The target was a hemin receptor from Alphaproteobacteria, possibly a single domain of the full protein.

Target sequence: MTPDQIALVKSTFVYAIPISDAVATDFYDRLFAQCPHLRAMFAKDMAAQRQKLMLTLTAIVTDLDNLDRLVPMVTELARRHVGYGVRDEHYAPVATALIETLRQALGARFTPAVEAAWGAAYGVLSNAMIQAVRMAA

Starting binder, an 81-residue minibinder: MSLKERLDEISEEIAEKIIEFKWDDEESRKELKDLSKEFLEVYKEYKKEGGYDEIIEGWKQFAKILLILFSDDYDFYKIFQ

The predicted pose of the binder on its target:
Amino acid sequence: MTPDQIALVKSTFVYAIPISDAVATDFYDRLFAQCPHLRAMFAKDMAAQRQKLMLTLTAIVTDLDNLDRLVPMVTELARRHVGYGVRDEHYAPVATALIETLRQALGARFTPAVEAAWGAAYGVLSNAMIQAVRMAA
Amino acid sequence: MSLKERLDEISEEIAEKIIEFKWDDEESRKELKDLSKEFLEVYKEYKKEGGYDEIIEGWKQFAKILLILFSDDYDFYKIFQ
């Protein structure tokens, strides 16, 4: 990611903060509409799950400019997700749900440059998670 | 200024510090932690006056998230259990 892309992610993320429960709700609605079988991987308490999503997203956004901390964090995240049954093919539907959720939440602020920046952020995350699983195999 | 206006002002400061945030900068972490504590203190008084605003409720939840994230005993990986 470029420094400009990191800045775009951070500057647009702050607009999702005050509506974060609605953002998280829309994300899971979209994800489960695309991939109904994923619903079984998530906790029964979806309110708690939505809060965990926002905490995770916040942690990632605050670490985008610190690869030394970001990579170990996402490596461990990937190992835990394998234990939950997550496979490589699940990262693309998650990307779609995330991007569309942000498009709805940010409205006119979701310019092509902002979309590209969020796509690049998710690409770094998902690639690191996929590589961590492959190396552990 | 009213408590609502103070909360709106603190939330704008939090947003600015998120944009500027650098994890390796201890001052960045301290500023966000201090702002989050201040928000929650003012929020308590706002609720005593019977205040309610959906945007403020969202920022209140985020201030709590920031205090968790920057606590000394934070374990990021527990959120997935």
């Amino acid at each position: 990611m470029t420094p400009d892309q990191i800045a775009l992610v951070k500057s647009t993320f702050v607009y999702a903060i005050p509506i974060s429960d609605a953002v998280a709700t829309d994300f899971y609605d979209r994800l489960f509409a695309q991939c109904p079988h994923l619903r079984a991987m998530f906790a029964k308490d979806m309110a708690a799950q939505r809060q965990k999503l926002m905490l995770t997203l916040t942690a990632i956004v605050t670490d985008l400019d610190n690869l030394d901390r970001l990579v170990p964090m996402v490596t461990e995240l990937a190992r835990r997700h394998v234990g939950y049954g997550v496979r490589d093919e699940h990262y693309a539907p998650v990307a779609t749900a995330l991007i569309e959720t942000l498009r709805q939440a940010l409205g006119a602020r979701f310019t092509p440059a902002v979309e590209a920046a969020w796509g690049a952020a998710y690409g770094v995350l998902s690639n690191a998670m996929i590589q961590a699983v492959r190396m552990a195999a | 200024m009213s408590l609502k206006e103070r909360l709106d002002e603190i939330s704008e400061e939090i947003a600015e510090k998120i944009i500027e945030f650098k994890w390796d900068d201890e001052e960045s972490r301290k500023e966000l932690k201090d702002l989050s504590k201040e928000f929650l203190e003012v929020y308590k008084e706002y609720k005593k006056e019977g205040g309610y605003d959906e945007i403020i409720e969202g920022w209140k939840q985020f201030a709590k998230i920031l205090l968790i994230l920057f606590s000394d005993d934070y374990d990021f990986y527990k959120i997935f259990q």

The site was mostly helical, spanning target residues K10 to A22 and Q51 to R80. Every structure and outcome here was computed, and none was tested at the bench. Each trial mutated the parent, meaning the best design so far. Mutations always refer to the binder, and the target's residues are labelled as such.

## Trial 1

Together, I65M, L66M, F76G and Y77F left the predicted stability of the complex about unchanged, and the parent stayed. In helix 3, M65 added target M54 to its contact with L55, while position 66 remained marginal. In helix 4, G76 gave up packing on target A59, M73 and L77, and F77 kept only a backbone hydrogen bond to target R80. That helix 4 packing may have been dispensable, or its loss offset.

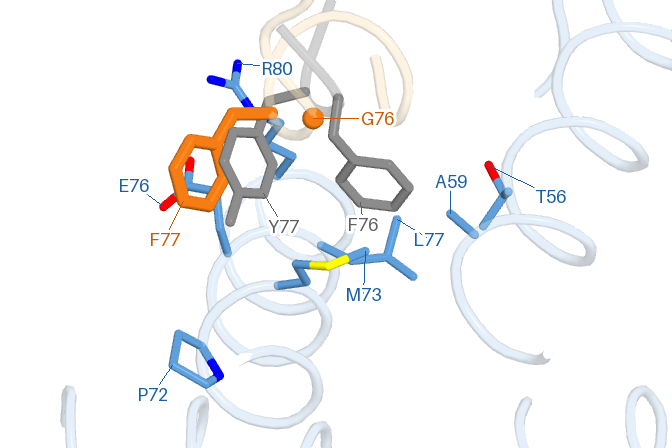
Y77F and F76G near target M73, L77 and R80, with old side chains gray, new ones orange and target residues blue. Here and below, any dashes link polar atoms that lie close in one sampled model; the text follows the consensus of the predictions, so the two can differ.

## Trial 2

I55A with F76L was predicted to stabilize the complex, and became the parent. The smaller A55, in helix 3, still touched target P18. L76 left the phenylalanine's hydrophobic contacts and only grazed target R69, while binder Y77 lost target M73. These losses did not explain the gain.

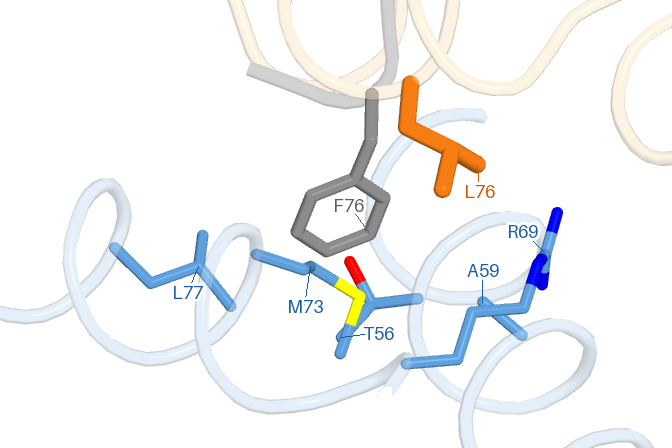
F76L beside target A59, R69, M73 and L77.

## Trial 3

F62Y and L76K were predicted to destabilize the complex strongly, and were dropped. The binder shifted, and Y62 in helix 3 kept target I17 but lost F13 and T58. K76 formed a salt bridge with target D63 but lay near the like charge of target R69. Either mutation could have driven the shift.

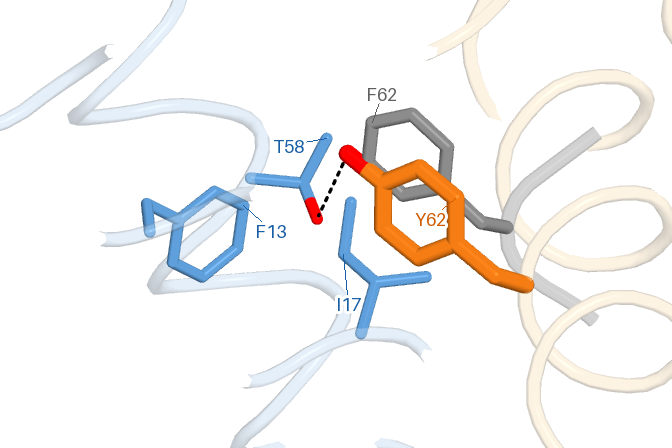
F62Y among target F13, I17 and T58.

## Trial 4

I18M, F21D, F62Y and I65E made little difference to predicted stability, so the parent remained. M18 in helix 1 reached target I17 as well as V14, whereas D21 in the following loop lost its hold on target K10 and T62. E65 retained its packing and added hydrogen bonds to target T58 and the L55 backbone. Y62 again lost target F13 but kept T58, so tyrosine was tolerable in this setting.

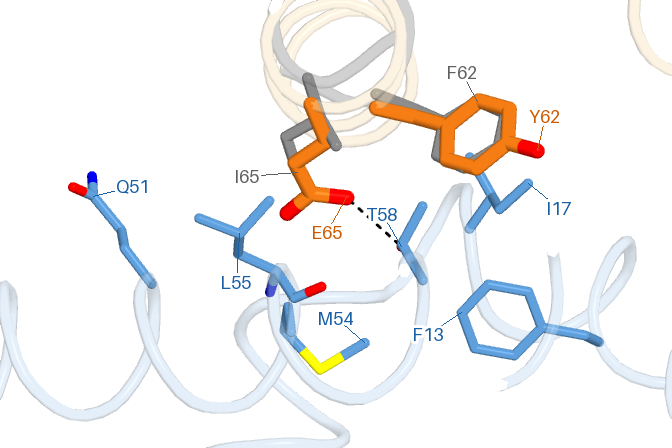
I65E and F62Y near target I17, M54, L55 and T58.

## Trial 5

The combination of F21L, F62E and L76R was predicted to stabilize the complex and was carried forward. L21 preserved the phenylalanine's contacts. E62 lost target F13 but still packed on I17 and T58, and hydrogen-bonded to that threonine. Binder W23 gained packing and a backbone hydrogen bond with target D65. R76 paired with target D63 and lay near R69, just as lysine had, so the salt bridge alone was an unlikely explanation.

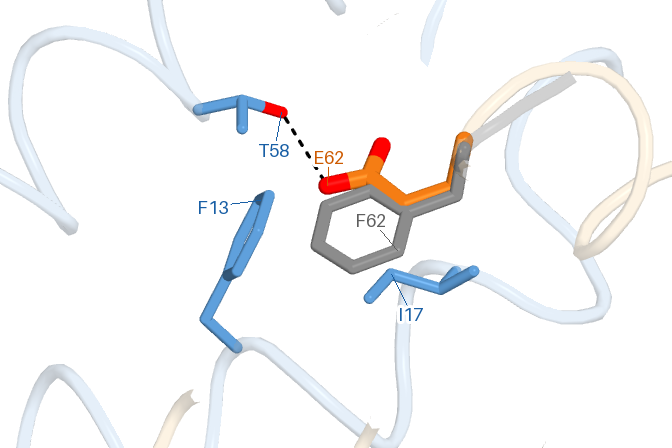
F62E among target F13, I17 and T58.

## Trial 6

I18W, I19L, D24N and E62F produced a new parent, predicted to stabilize the complex further. Where I18 had touched only target V14, W18 spread across K10, F13, V14, V61 and T62, also hydrogen-bonding to T62. An indole suits such a surface, offering a broad nonpolar face and an NH donor.

L19 added target K10 to its contacts with S11 and V14. Loop position 24 stayed off the target, F62 kept the glutamate's packing without its hydrogen bond, and binder L21 lost its contacts. W18 was the likeliest contributor, though it was not tested alone.

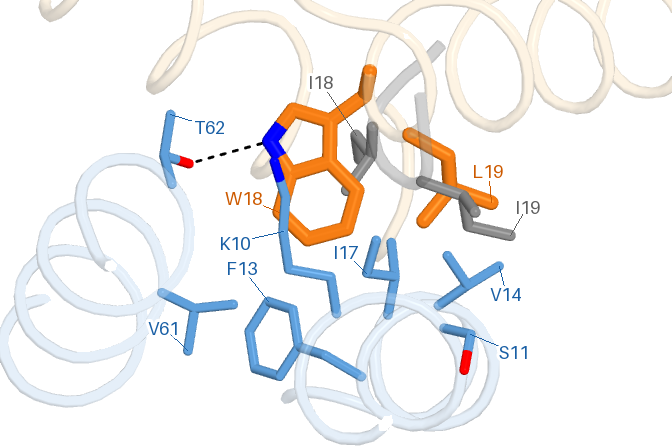
I18W and I19L against target K10, S11, F13, V14, V61 and T62.

## Trial 7

With A15Y, A55L and F62L, the prediction was a sharply destabilized complex, and the set was discarded. No reliable binding mode emerged. In the parent, A15 in helix 1 lay against target V14, A55 against target P18, and F62 against target I17 and T58. Crowding at the alanines or loss of the ring could have been responsible.

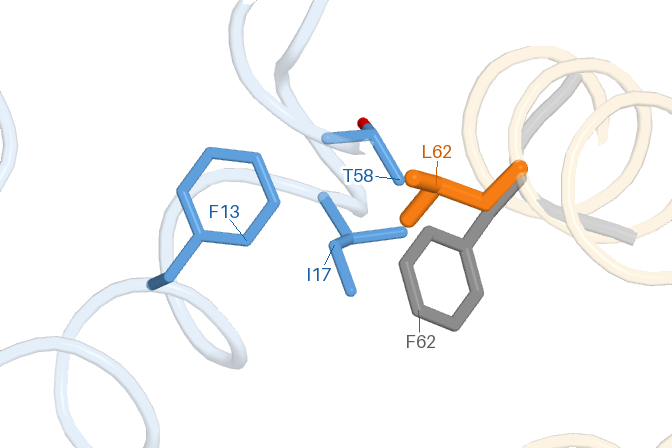
F62L laid onto the parent's pose, near target F13, I17 and T58.

## Trial 8

W18E, Q61E and L69M were predicted to destabilize the complex severely and were not kept. The binder could not be placed with confidence. In helix 3 of the parent, Q61 had hydrogen-bonded to target S20, and L69 had packed on target A59 and T62. Putting a charge in place of the broadly packed W18 seemed the most costly step, but that was an inference.

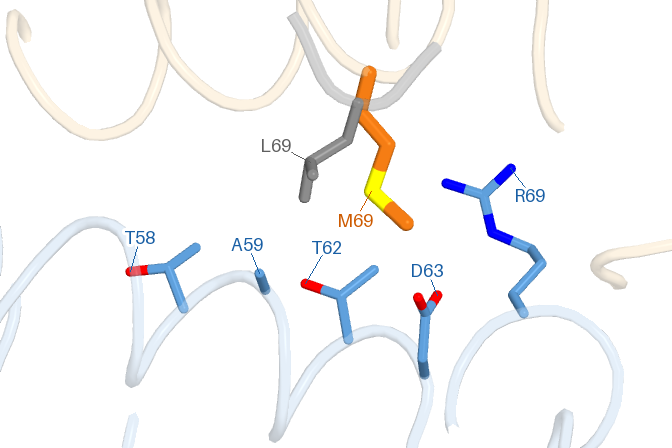
L69M laid onto the parent's pose, near target A59, T62 and R69.

## Trial 9

A large predicted destabilization followed F62K and R76Y, and the parent stood. The variant's position on the target was uncertain. Lysine replaced a ring that had rested on target I17 and T58. Tyrosine replaced an arginine that by now lay along target R69, P72 and M73 and hydrogen-bonded to the R69 backbone. Their effects could not be separated.

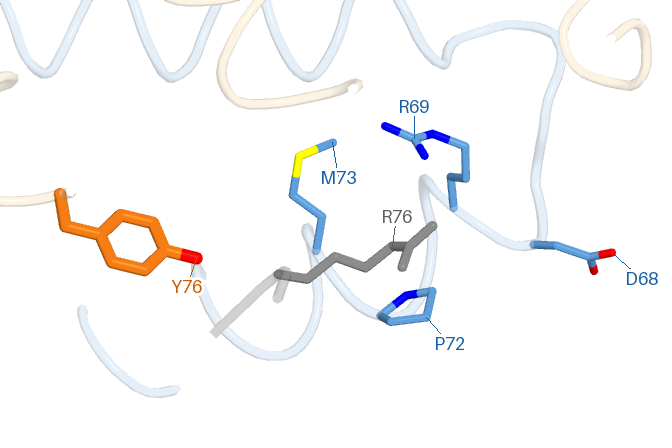
R76Y laid onto the parent's pose, near target R69, P72 and M73.

## Trial 10

L19I, W23Q, Y77E and F80L neither stabilized nor destabilized the predicted complex appreciably, and were set aside. I19 matched the leucine's contacts. Q23 lost packing on target T62, D63 and R69 but kept N66 and bonded to target D65 through the backbone. In helix 4, L80 still covered target T56, M73 and L77, while E77 stayed on target E76 and took up a backbone hydrogen bond to R80, like the one position 80 lost.

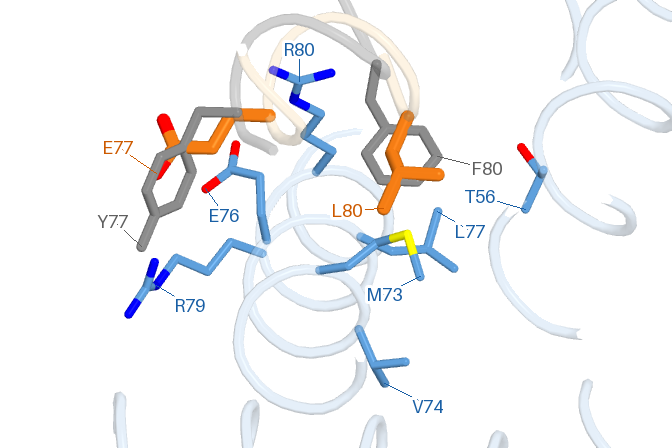
F80L and Y77E near target T56, M73, E76, L77 and R80.

## Trial 11

Predicted stability held about level with A55K, L69I and F80L, leaving the parent in place. K55 still packed on target P18, so alanine was not essential. I69 kept target A59, traded T62 for T58 and lost its backbone hydrogen bond to target R69. L80 exchanged target T56 and R80 for E76 but held M73 and L77, a nonpolar patch well suited to leucine.

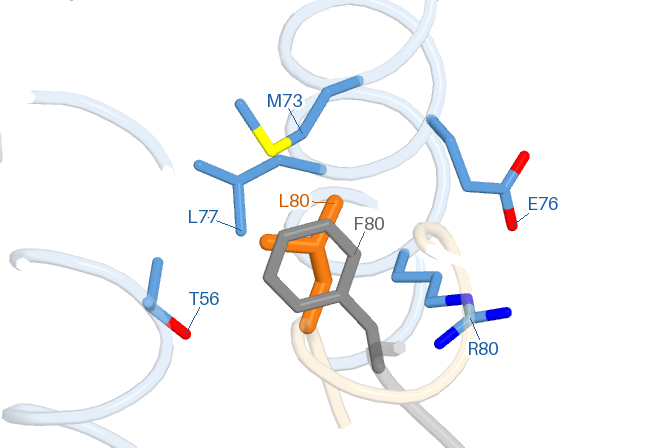
F80L beside target M73, E76 and L77.

## Trial 12

L19A plus L66T was predicted to destabilize the complex markedly, and was rejected. A19 only skimmed target K10, S11 and V14, probably being too short to fill the leucine's space. T66 lost a faint contact with target T62, and binder W23 lost its hydrogen bond to target D65. Threonine, a modest helix former, may also have unsettled helix 3.

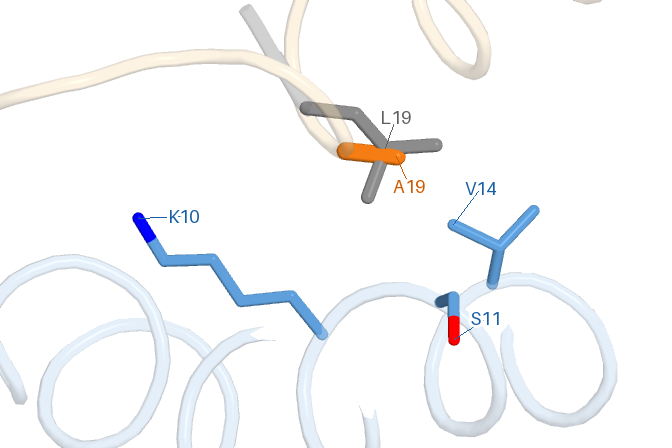
L19A facing target K10, S11 and V14.

## Trial 13

The pair A15L and L66F was predicted to leave the complex much less stable, so neither was retained. L15 still touched target V14, and F66 brushed target T58 instead of T62. Elsewhere, binder L19 lost target S11, W59 lost target V14, and W23 lost its bond to target D65. The extra bulk may have pushed neighbouring side chains off the surface.

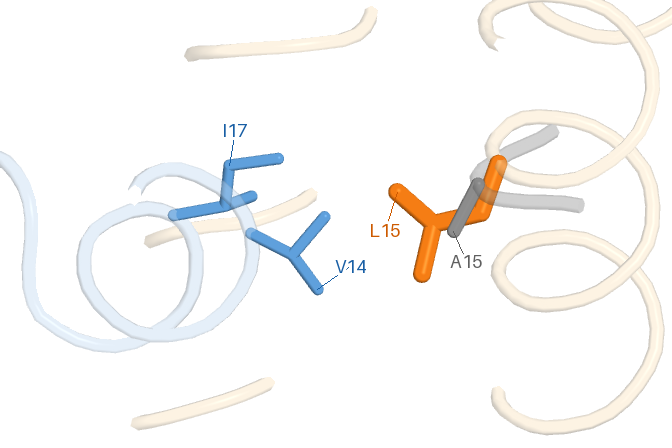
A15L next to target V14 and I17.

## Trial 14

L19M and L66V had no clear effect on predicted stability, and the parent was kept. M19 reached target K10, S11 and V14 as leucine had, consistent with a need for nonpolar length. V66 made no lasting contact, suggesting that the leucine's light touch on target T62 mattered little.

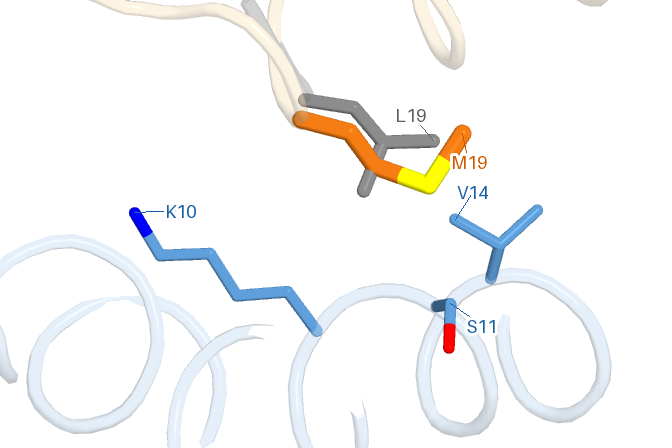
L19M facing target K10, S11 and V14.

## Trial 15

E54S, A55M and L66R were predicted to destabilize the complex substantially, and went no further. In helix 3, S54 retained only a glancing contact with target P18, losing those with I19 and A22, and M55 still packed on P18. R66 gained packing and a hydrogen bond at target T62, but binder W23 lost its bond to target D65. The contacts gave no clear cause for so large a decline.

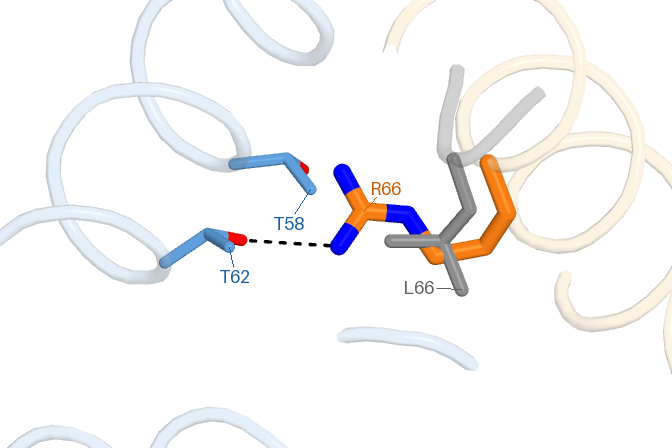
L66R near target T58 and T62.

## Trial 16

For W18Q, A55V and Y74E, the predicted result was a greatly destabilized complex, and the parent remained. No dependable pose was found. In the parent, A55 had touched target P18, and loop residue Y74 had only grazed target R69 and M73. As in trial 8, a smaller polar residue replaced W18, which pointed to the lost tryptophan without proving it responsible.

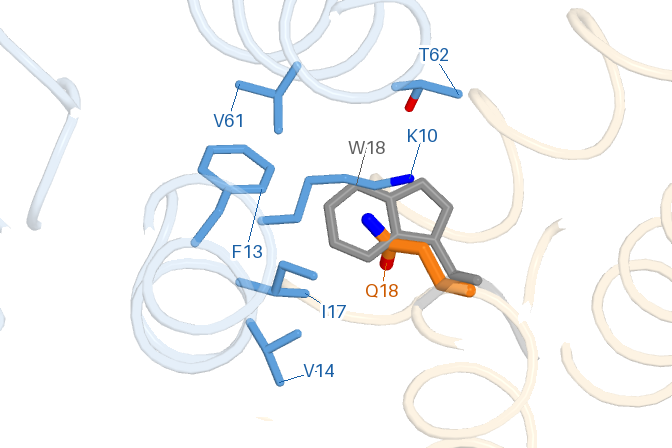
W18Q laid onto the parent's pose, among target K10, F13, V14, V61 and T62.

## Trial 17

L69M with F80V left the complex about as stable as the parent's in the prediction, and was not adopted. M69 reproduced the leucine's contacts, making it an unlikely culprit in trial 8. V80 lost target R80 but still packed on T56, M73 and L77, while binder R76 stopped packing on target R69.

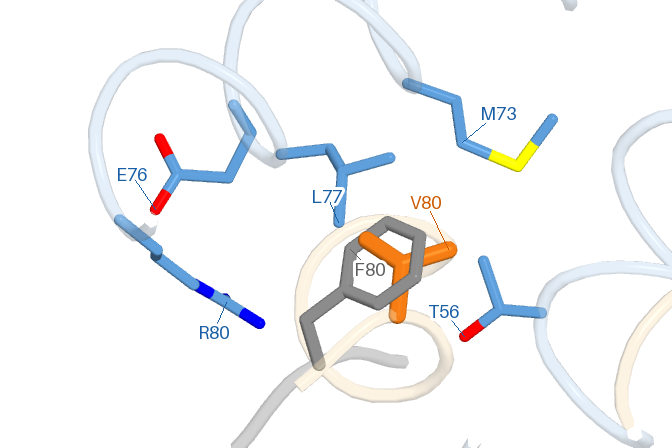
F80V beside target T56, M73 and L77.

## Final design

The best design came from trial 6 and carried I18W, I19L, F21L, D24N, I55A and F76R relative to the start. Its interface was modelled with confidence, and its complex was predicted to be far more stable than the starting one.

Final sequence: MSLKERLDEISEEIAEKWLELKWNDEESRKELKDLSKEFLEVYKEYKKEGGYDEAIEGWKQFAKILLILFSDDYDRYKIFQ

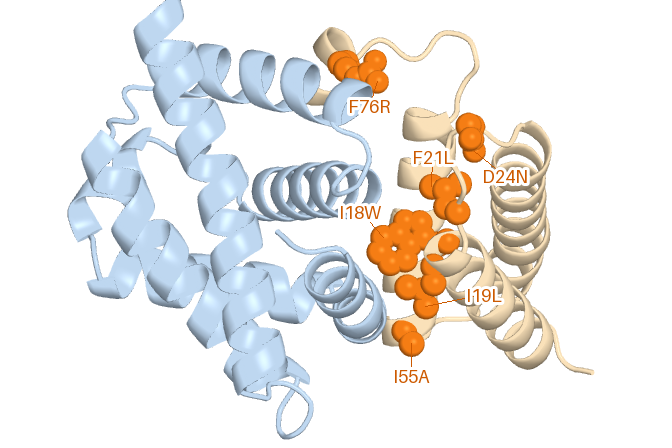
The final complex, with the target pale blue, the binder pale orange and side chains that differ from the start as orange spheres.

## What the predictions favored

The predictions favored nonpolar coverage around target V14: tryptophan at binder position 18, bridging to target V61 and T62, a leucine-sized residue at 19, and alanine at 15. In helix 3, binder W59, F62, I65 and L69 covered target I17, P18, L55, T58 and A59, with Q61 bonding to target S20. Glutamate also served at 62 or 65, where it hydrogen-bonded to target T58, and isoleucine or methionine served at 69.

Binder position 80 suited phenylalanine, leucine or valine against target M73 and L77. The best design also had R76 along target R69 and P72, and a hydrogen bond from W23 to target D65.

The changes to avoid were polar residues at 18, alanine at 19, bulk at 15, leucine or lysine at 62, lysine or tyrosine at 76, and polar or aromatic residues at 66. Each accompanied a large predicted destabilization, but always alongside other mutations, so none was individually shown to cause it.